Substitutions in a minibinder against a Suillineae protein

The starting design is a 92-residue minibinder that sets its strands, neighboring loops and third helix against an endonuclease/exonuclease/phosphatase domain-containing protein from Suillineae. All structures and binding changes described here come from computational prediction, not measurement.

Target sequence: MPGKDMIDSATLQIGTYNIRHVNTGQCVALKDTNRKSTLIALQDSHFEHLAWVLEKLSGLEDTYNVRSFLQNTFVRMGQSPKAGAELVSGTESCPWIIRPAGFGNIYFISPYFDPSLYWTIAKTRDGTCQARLTDNPKHHVYWQFSKMSA

Starting design: SILSELGDNVRYVLLVRFGDNYYIAYIVRRGDDEFELSDEFEYASDEESARRYVAESGIEPEYLDLSESDDIEDMIEKINEKRREVIRRLRQ

The predicted pose of the binder on its target:
């Protein structure tokens, strides 16, 4: 029997979550209700903008679609995967690897097709915090997934 | 809530200030000499809220002040060190 199944307890379960940046305490939300919207990070706010549905991709380890509960759109990259790339919403799905950090409900989030990149937060010129990709794992790349009830 | 699911099994509460945020870790009894850190941490944006959360447990939290740190790996190391210390005490 493969031992792989015996470690699934650390695997992020499917469900609806708040996705919180551990260093700042800010949660990922969509900037607006447009079909293509920027993923921003903000301090606790209204529930509906903070909810994300994780959909596990069959046959892939730790790989999920991340879908806005309110807008029913998927998190995507705004451009080709590279450091500094914006995260945006869109109608087409995009696979993300969400791997346990080995501690509590804390995880790393990477593009499936380039696991050397990670979700982080960057402040824009107007003072808004955005979710973006970084290639530096020493940046603040830890996320708490807090499962939401019913 | 995490506390409502853990119920009477909670034996220790660690209140961690990390930067300007608060994380609450629980050590729970699983058996006579079995204790473990809960799978999820609570989050609070300020100390007052954090202490309201933990007050429902009836257990006075131990406070771990890491407000000057932004190093997650250090936070994890310190929480695990405390977890090992506490579990050793609970088994005595």
């Amino acid at each position: 029997m493969p031992g792989k199944d015996m470690i699934d307890s650390a695997t992020l379960q499917i469900g609806t979550y708040n996705i919180r940046h551990v260093n700042t305490g800010q949660c990922v939300a969509l900037k607006d209700t447009n079909r293509k919207s920027t993923l921003i990070a903000l301090q606790d706010s209204h529930f509906e903008h903070l909810a994300w549905v994780l959909e596990k991709l069959s046959g892939l380890e730790d790989t999920y679609n991340v879908r806005s509960f309110l807008q029913n759109t998927f998190v995507r990259m705004g451009q080709s995967p590279k450091a500094g790339a914006e995260l945006v919403s869109g109608t087409e799905s995009c696979p993300w690897i969400i791997r346990p950090a080995g501690f509590g409900n804390i995880y790393f989030i990477s593009p499936y097709f380039d696991p050397s990149l990670y979700w982080t937060i960057a402040k824009t010129r107007d003072g808004t915090c955005q979710a973006r990709l970084t290639d530096n794992p020493k940046h603040h790349v830890y996320w708490q997934f807090s499962k939401m009830s019913a | 809530s995490i506390l409502s699911e853990l119920g009477d099994n909670v034996r220790y509460v660690l209140l961690v200030r990390f930067g300007d945020n608060y994380y609450i870790a629980y050590i729970v009894r699983r058996g006579d000499d079995e204790f473990e850190l809960s799978d999820e941490f609570e989050y609070a944006s300020d100390e007052e809220s954090a202490r309201r959360y933990v007050a429902e447990s009836g257990i006075e939290p131990e406070y771990l002040d890491l407000s000057e740190s932004d190093d997650i790996e250090d936070m994890i190391e310190k929480i695990n060190e405390k977890r090992r210390e506490v579990i050793r005490r609970l088994r005595q």

The binder covers two main patches. At one, its Phe18, Tyr23 and Ile72 surround target Val22, while its Tyr23, Asp70 and Asn21 hydrogen-bond to target Val22, Asn23 and Thr24, respectively. At the other, binder Leu37, Phe41, Ile76, Ile79 and Asn80 gather around target Phe103, and the binder's backbone at Asp39 and Phe41 bonds to target Asn105. Binder Tyr43 and Glu73 add hydrogen bonds to target Gln43 and Tyr142. Each design is made from and compared with the reference, the best design so far.

1. Phe18Leu + Phe41Tyr + Tyr43Gln + Met75Gln is computed to be strongly unfavorable. The model cannot place this binder reliably, so its contacts are unknown. Three aromatic interface residues change together, along with a methionine that only grazed target Val22. Lost packing is plausible, but no single substitution can be blamed.

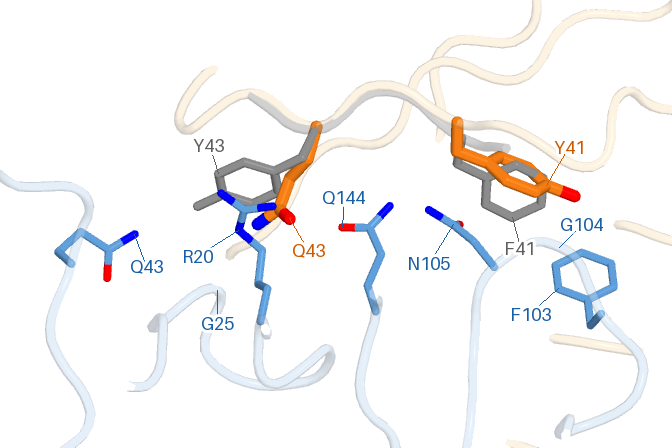
Phe41Tyr and Tyr43Gln are overlaid on the reference pose near target Arg20, Gln43 and Phe103, with old side chains gray, new ones orange and target residues blue. Throughout, dashed lines are the polar contacts of just the one model drawn; only those that persist from model to model count as bonds in the text.

2. Tyr23Gly + Phe41Trp + Glu73Lys + Ile76Asp is computed to be unfavorable. Binder positions 23 and 73 lose their hydrogen bonds to target Val22 and Tyr142. The tryptophan still lies against target Phe103, but so does the aspartate, whose charge is a poor match for a nonpolar ring. The binder shifts and finds new hydrogen bonds to the target backbone, apparently too little to compensate.

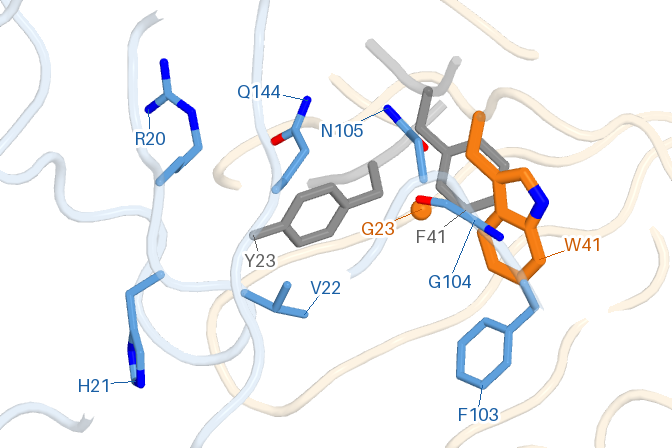
Phe41Trp and Tyr23Gly are shown with target Val22, Phe103, Asn105 and Gln144.

3. Phe18Tyr alone, in the first strand, is computed to be unfavorable. The ring still meets target Val22 and Asn23, but binder Asp70 loses its backbone hydrogen bond to Asn23, and binder Tyr23 leaves target Gln144. The added hydroxyl may disturb the fit of its neighbors.

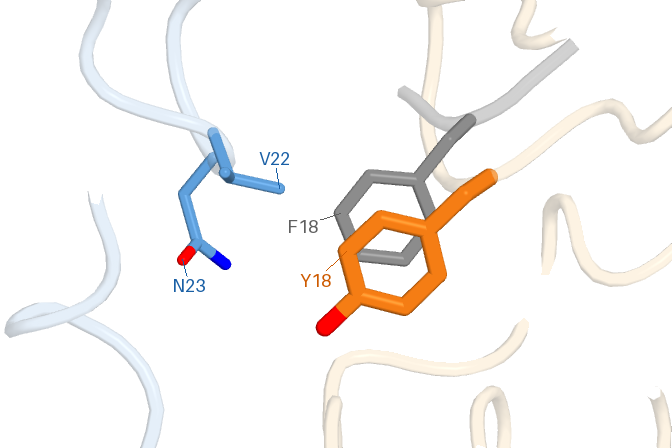
Phe18Tyr is shown beside target Val22 and Asn23.

4. In the second strand, Asn21Phe is computed to be strongly unfavorable. The asparagine hydrogen-bonded to the backbone of target Thr24, and no dependable pose emerges after the substitution. A phenyl ring cannot make that bond and may be too bulky here.

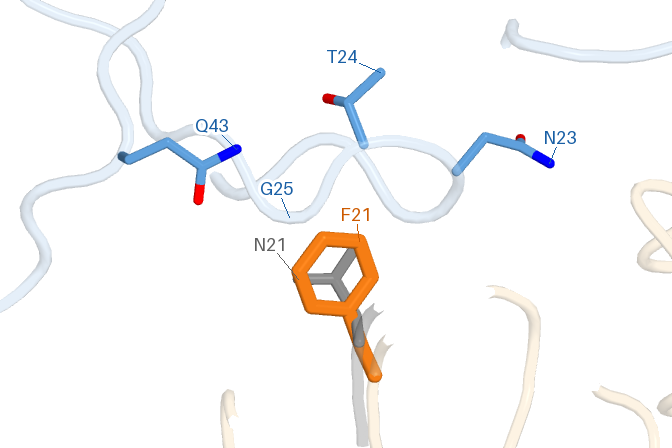
Asn21Phe is shown with target Asn23, Thr24, Gly25 and Gln43.

5. The combination Asn21Tyr + Tyr43Thr + Ile72Asn + Ile76Phe is computed to be highly unfavorable. Its placement on the target is uncertain. An aromatic ring at binder position 21 could be enough, judging from design 4, but the side chains that met target Arg20, Val22 and Phe103 also change.

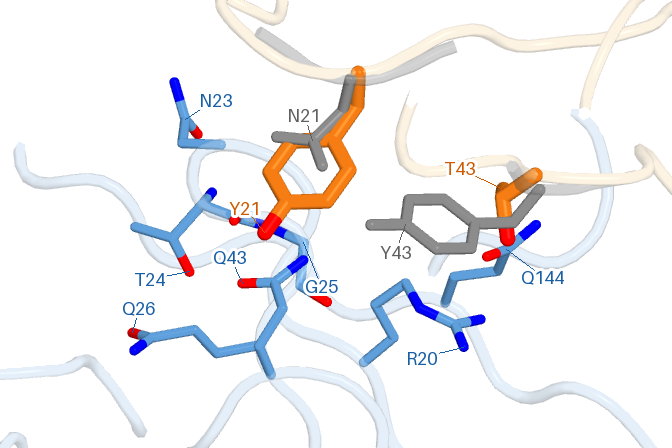
Asn21Tyr and Tyr43Thr are overlaid on the reference pose near target Arg20, Thr24 and Gln43.

6. Ile72Val, in the third helix, is computed to be favorable, and this design becomes the reference. Valine keeps the isoleucine's contacts with target Val22 and Tyr142 but gives up Asn23, and the binder repositions. A branched, nonpolar side chain one carbon smaller may let the helix settle more comfortably, although the contacts alone do not explain the gain.

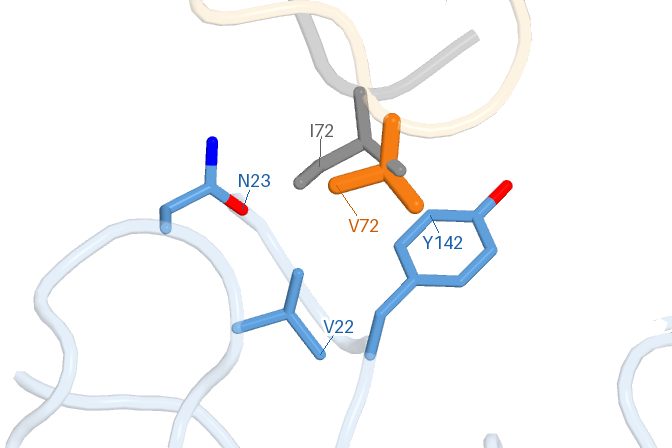
Ile72Val is shown with target Val22, Asn23 and Tyr142.

7. Farther along that helix, Asn80Arg is computed to be neutral and is not kept. Arginine retains the contact with target Phe103, adding a salt bridge to target Asp8 and a hydrogen bond to the backbone of target Gly102. The cost of desolvating and ordering a long, charged side chain may cancel these additions.

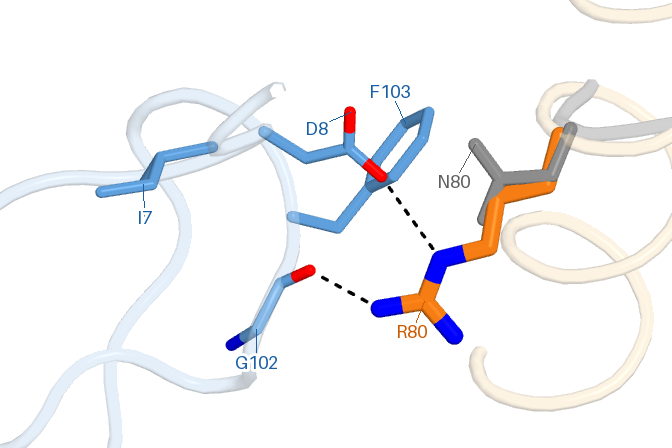
Asn80Arg is shown with target Ile7, Asp8, Gly102 and Phe103.

8. The loop substitution Glu40Val is computed to make little difference, so the reference stands. Glutamate rested against target Asn105, whereas valine only brushes it and Gly104. The binder moves, and its Glu73 stops packing against target Tyr142, suggesting that neither packing contact is critical.

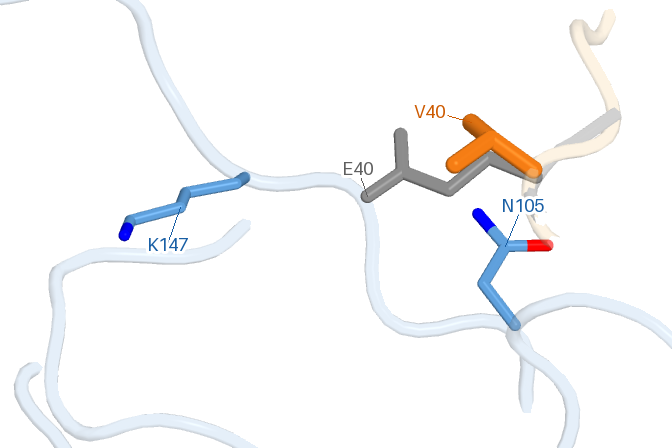
Glu40Val is shown near target Asn105 and Lys147.

9. Asp39Ser is computed to be neutral and is not carried forward. Both versions of this binder loop residue hydrogen-bond to target Asn105 backbone to backbone, which probably explains why the side chain can change.

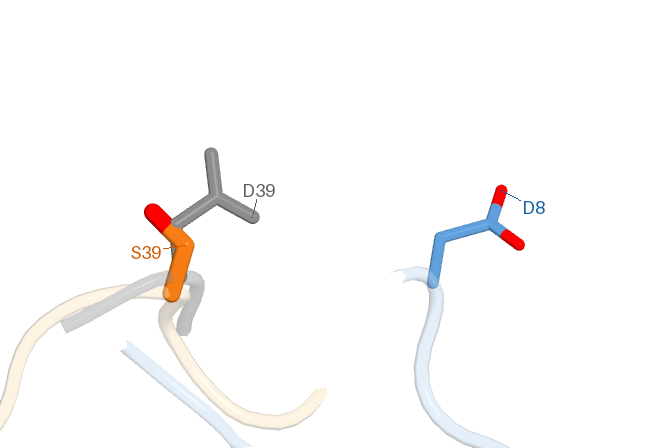
Asp39Ser is shown near target Asp8.

10. Phe18Tyr + Asn21His + Glu40Asn + Ile76Val is computed to be strongly unfavorable. The tyrosine gains a hydrogen bond to target Asn23 but leaves Val22, and the histidine touches target Thr24 without the former backbone bond. Binder Asn40 scarcely reaches target Asn105, while binder Val76 keeps target Phe103 and adds Met6. Designs 3 and 4 make positions 18 and 21 the likeliest causes.

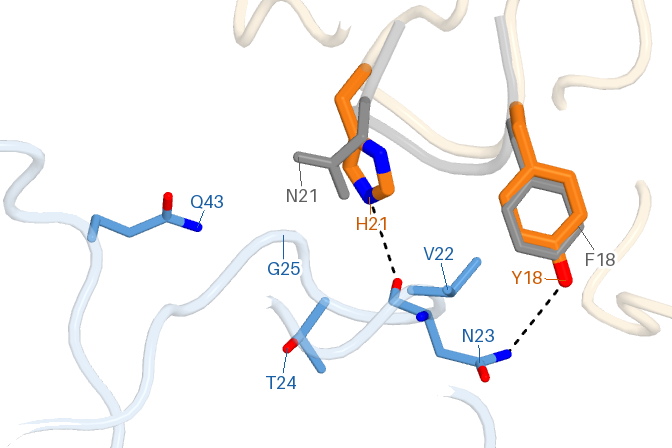
Asn21His and Phe18Tyr are shown with target Val22, Asn23 and Thr24.

11. Phe35Tyr + Phe41Ile + Asp46Ser + Asn80Arg is computed to be favorable, and all four substitutions enter the reference. In the previous reference, binder Phe41 touched target Phe103 and made a backbone hydrogen bond to Gln144. Isoleucine keeps both, reaches target Ile106 and restores the starting design's backbone bond to Asn105. Binder Arg80 trades contact with target Phe103 for a bond to the Gly102 backbone, while binder positions 35 and 46 make no lasting contact. Since Asn80Arg alone was neutral, a better fit of the branched isoleucine is a reasonable inference, though no design isolates it.

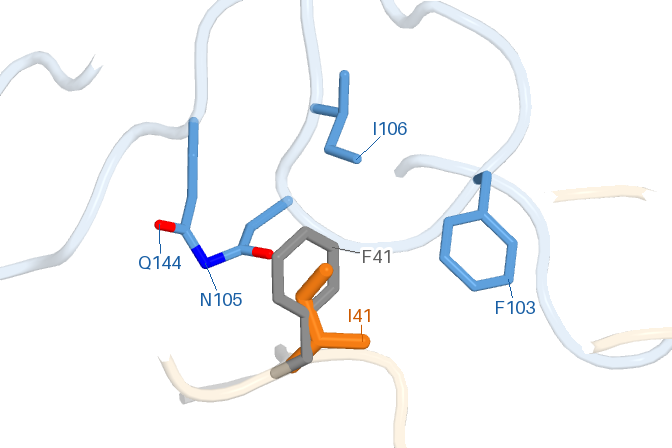
Phe41Ile is shown with target Phe103, Asn105, Ile106 and Gln144.

12. Together, Leu37Gln + Tyr43Phe + Val72Ile + Ile79Leu are computed to be highly unfavorable. The glutamine loses target Ile7, the phenylalanine lacks the hydroxyl that bonded to target Gln43, and the restored isoleucine misses target Val22. Binder Leu79 stays on target Phe103. As the binder shifts, its Asp70 loses hydrogen bonds to target Asn23 and His140. New contacts around target Phe103 seem unable to offset the losses at the other patch.

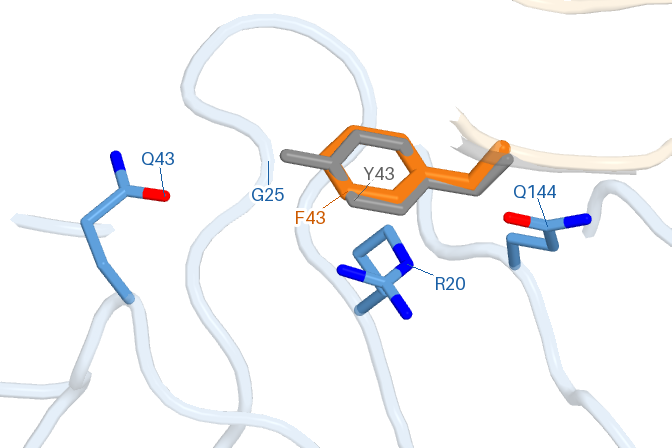
Tyr43Phe is shown with target Arg20, Gly25, Gln43 and Gln144.

13. Tyr23Met + Asp39Glu + Asp70Ser + Arg80Leu is computed to be strongly unfavorable. Methionine touches target Val22 without tyrosine's hydrogen bond, serine loses target His140, and leucine exchanges the bond to target Gly102 for packing against Phe103. The binder's backbone bonds at 39 and 70 survive, but the pose changes and its Tyr43 no longer bonds to target Gln43. The combined loss of side-chain hydrogen bonds may loosen the binder's alignment.

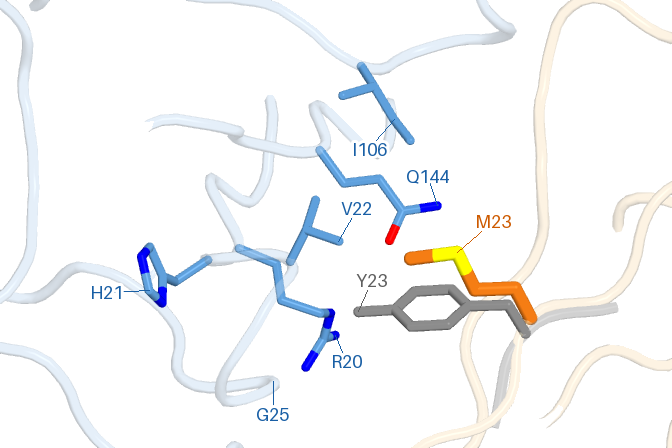
Tyr23Met is shown with target His21, Val22, Ile106 and Gln144.

14. For Phe18His + Tyr35Phe + Val72Gln + Arg80Trp, the effect is computed to be strongly unfavorable. No trustworthy pose is available to inspect. Two nonpolar side chains that covered target Val22 become polar, which plausibly weakens that patch, and the arginine that bonded to target Gly102 is also gone.

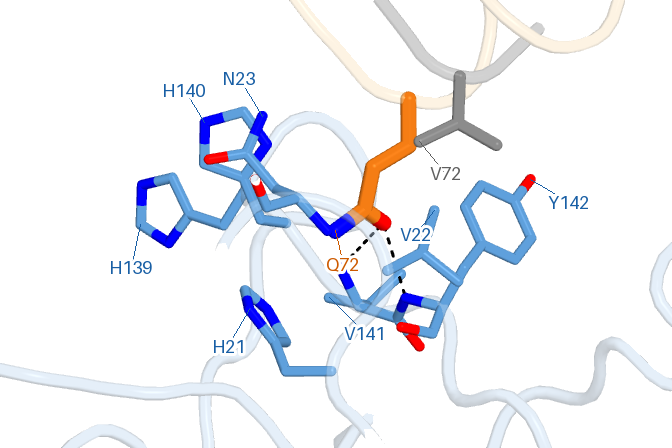
Val72Gln is shown with target Val22, Asn23, His140 and Tyr142.

15. Phe18Tyr + Asn21Ser + Glu40Tyr + Arg83Glu is computed to be unfavorable. Binder Tyr18 keeps its packing and adds a hydrogen bond to target Asn23, and binder Tyr40 stays against target Asn105. However, the shorter serine loses the bond to target Thr24, the glutamate leaves target Met6, and binder Asp70 no longer bonds to target His140. Positions 18 and 21 are again suspects, though their effects cannot be separated from the rest.

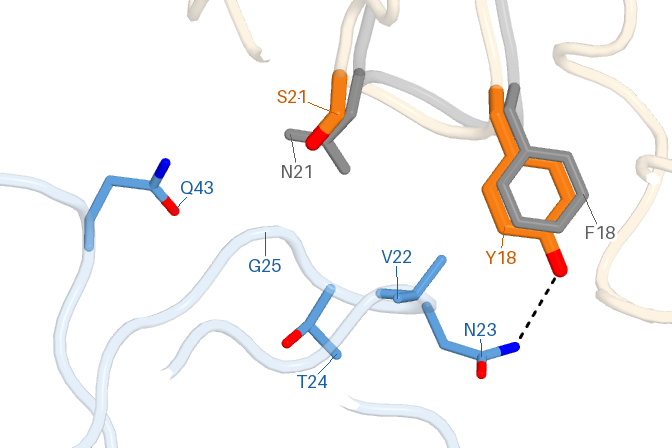
Phe18Tyr and Asn21Ser are shown with target Val22, Asn23 and Thr24.

16. In the fourth strand, Glu42Asp is computed to be neutral, leaving the reference unchanged. Either acid only skims target Gln144, so shortening the side chain probably has little to disrupt.

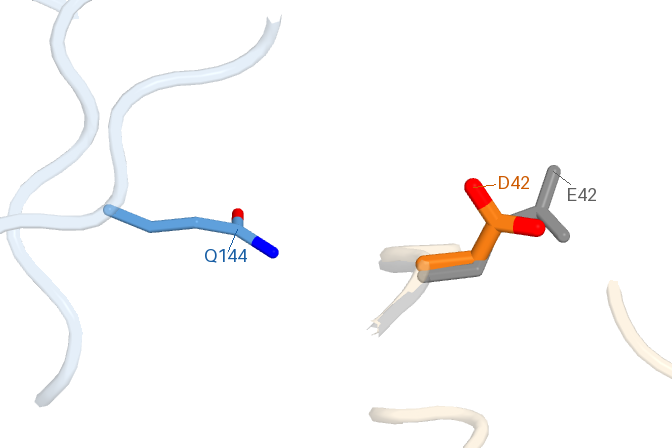
Glu42Asp is shown near target Gln144.

17. Leu15Ile, in the first strand, is computed to have essentially no effect and is not kept. Neither side chain holds a contact with the target, consistent with a conservative exchange outside the interface.

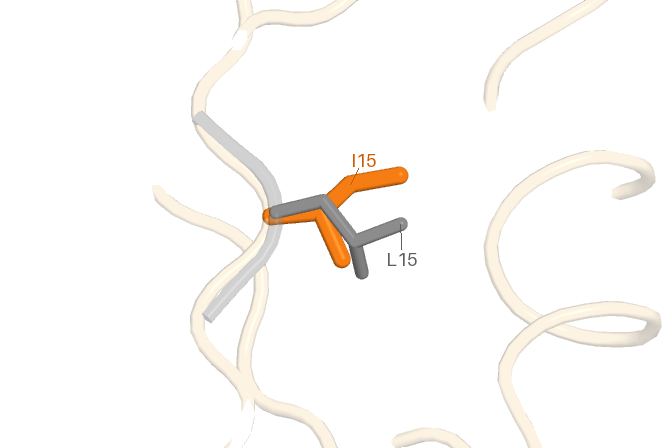
Leu15Ile is shown with no target residue close enough to draw.

The best design overall is design 11, carrying Phe35Tyr + Phe41Ile + Asp46Ser + Ile72Val + Asn80Arg. It is computed to be far more favorable than the start, and its interface is predicted with confidence.

Final design: SILSELGDNVRYVLLVRFGDNYYIAYIVRRGDDEYELSDEIEYASSEESARRYVAESGIEPEYLDLSESDDVEDMIEKIREKRREVIRRLRQ

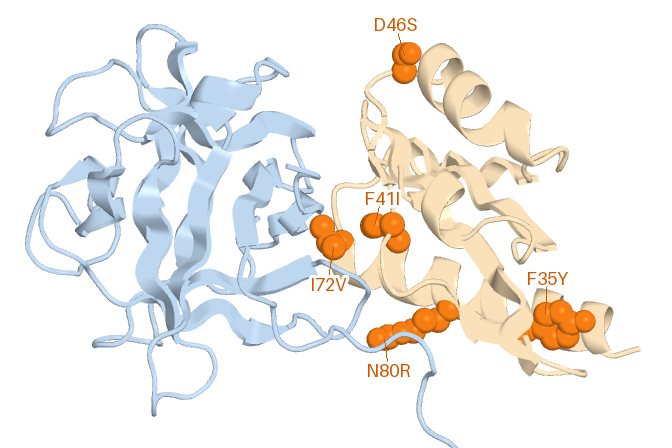
The whole final complex is shown with the target pale blue, the binder pale orange and the side chains that differ from the start as orange spheres.

The predictions favor a binder that covers both target Val22 and target Phe103 with well-fitted nonpolar side chains. Around Val22, that means binder Phe18, the ring of Tyr23 and a compact valine at 72. Around Phe103, it means binder Leu37, Ile41, Ile76 and Ile79, although these positions were changed only in combinations.

They also favor keeping the surrounding hydrogen bonds: binder Asn21 and Tyr23 to the backbone of target Thr24 and Val22, binder Tyr43 to target Gln43, binder Asp70 to target Asn23 and His140, and binder Glu73 to target Tyr142. The binder's backbone at 39 and 41 holds target Asn105, and positions 15, 39, 40, 42 and 80 each tolerate the single substitution tried.

The clearest things to avoid in the binder are an aromatic ring at 21 and a tyrosine at 18. Polar replacements at 37, 72 or 76 also look risky, on the weaker evidence of combined substitutions. An extra hydrogen bond or salt bridge does not by itself improve predicted binding.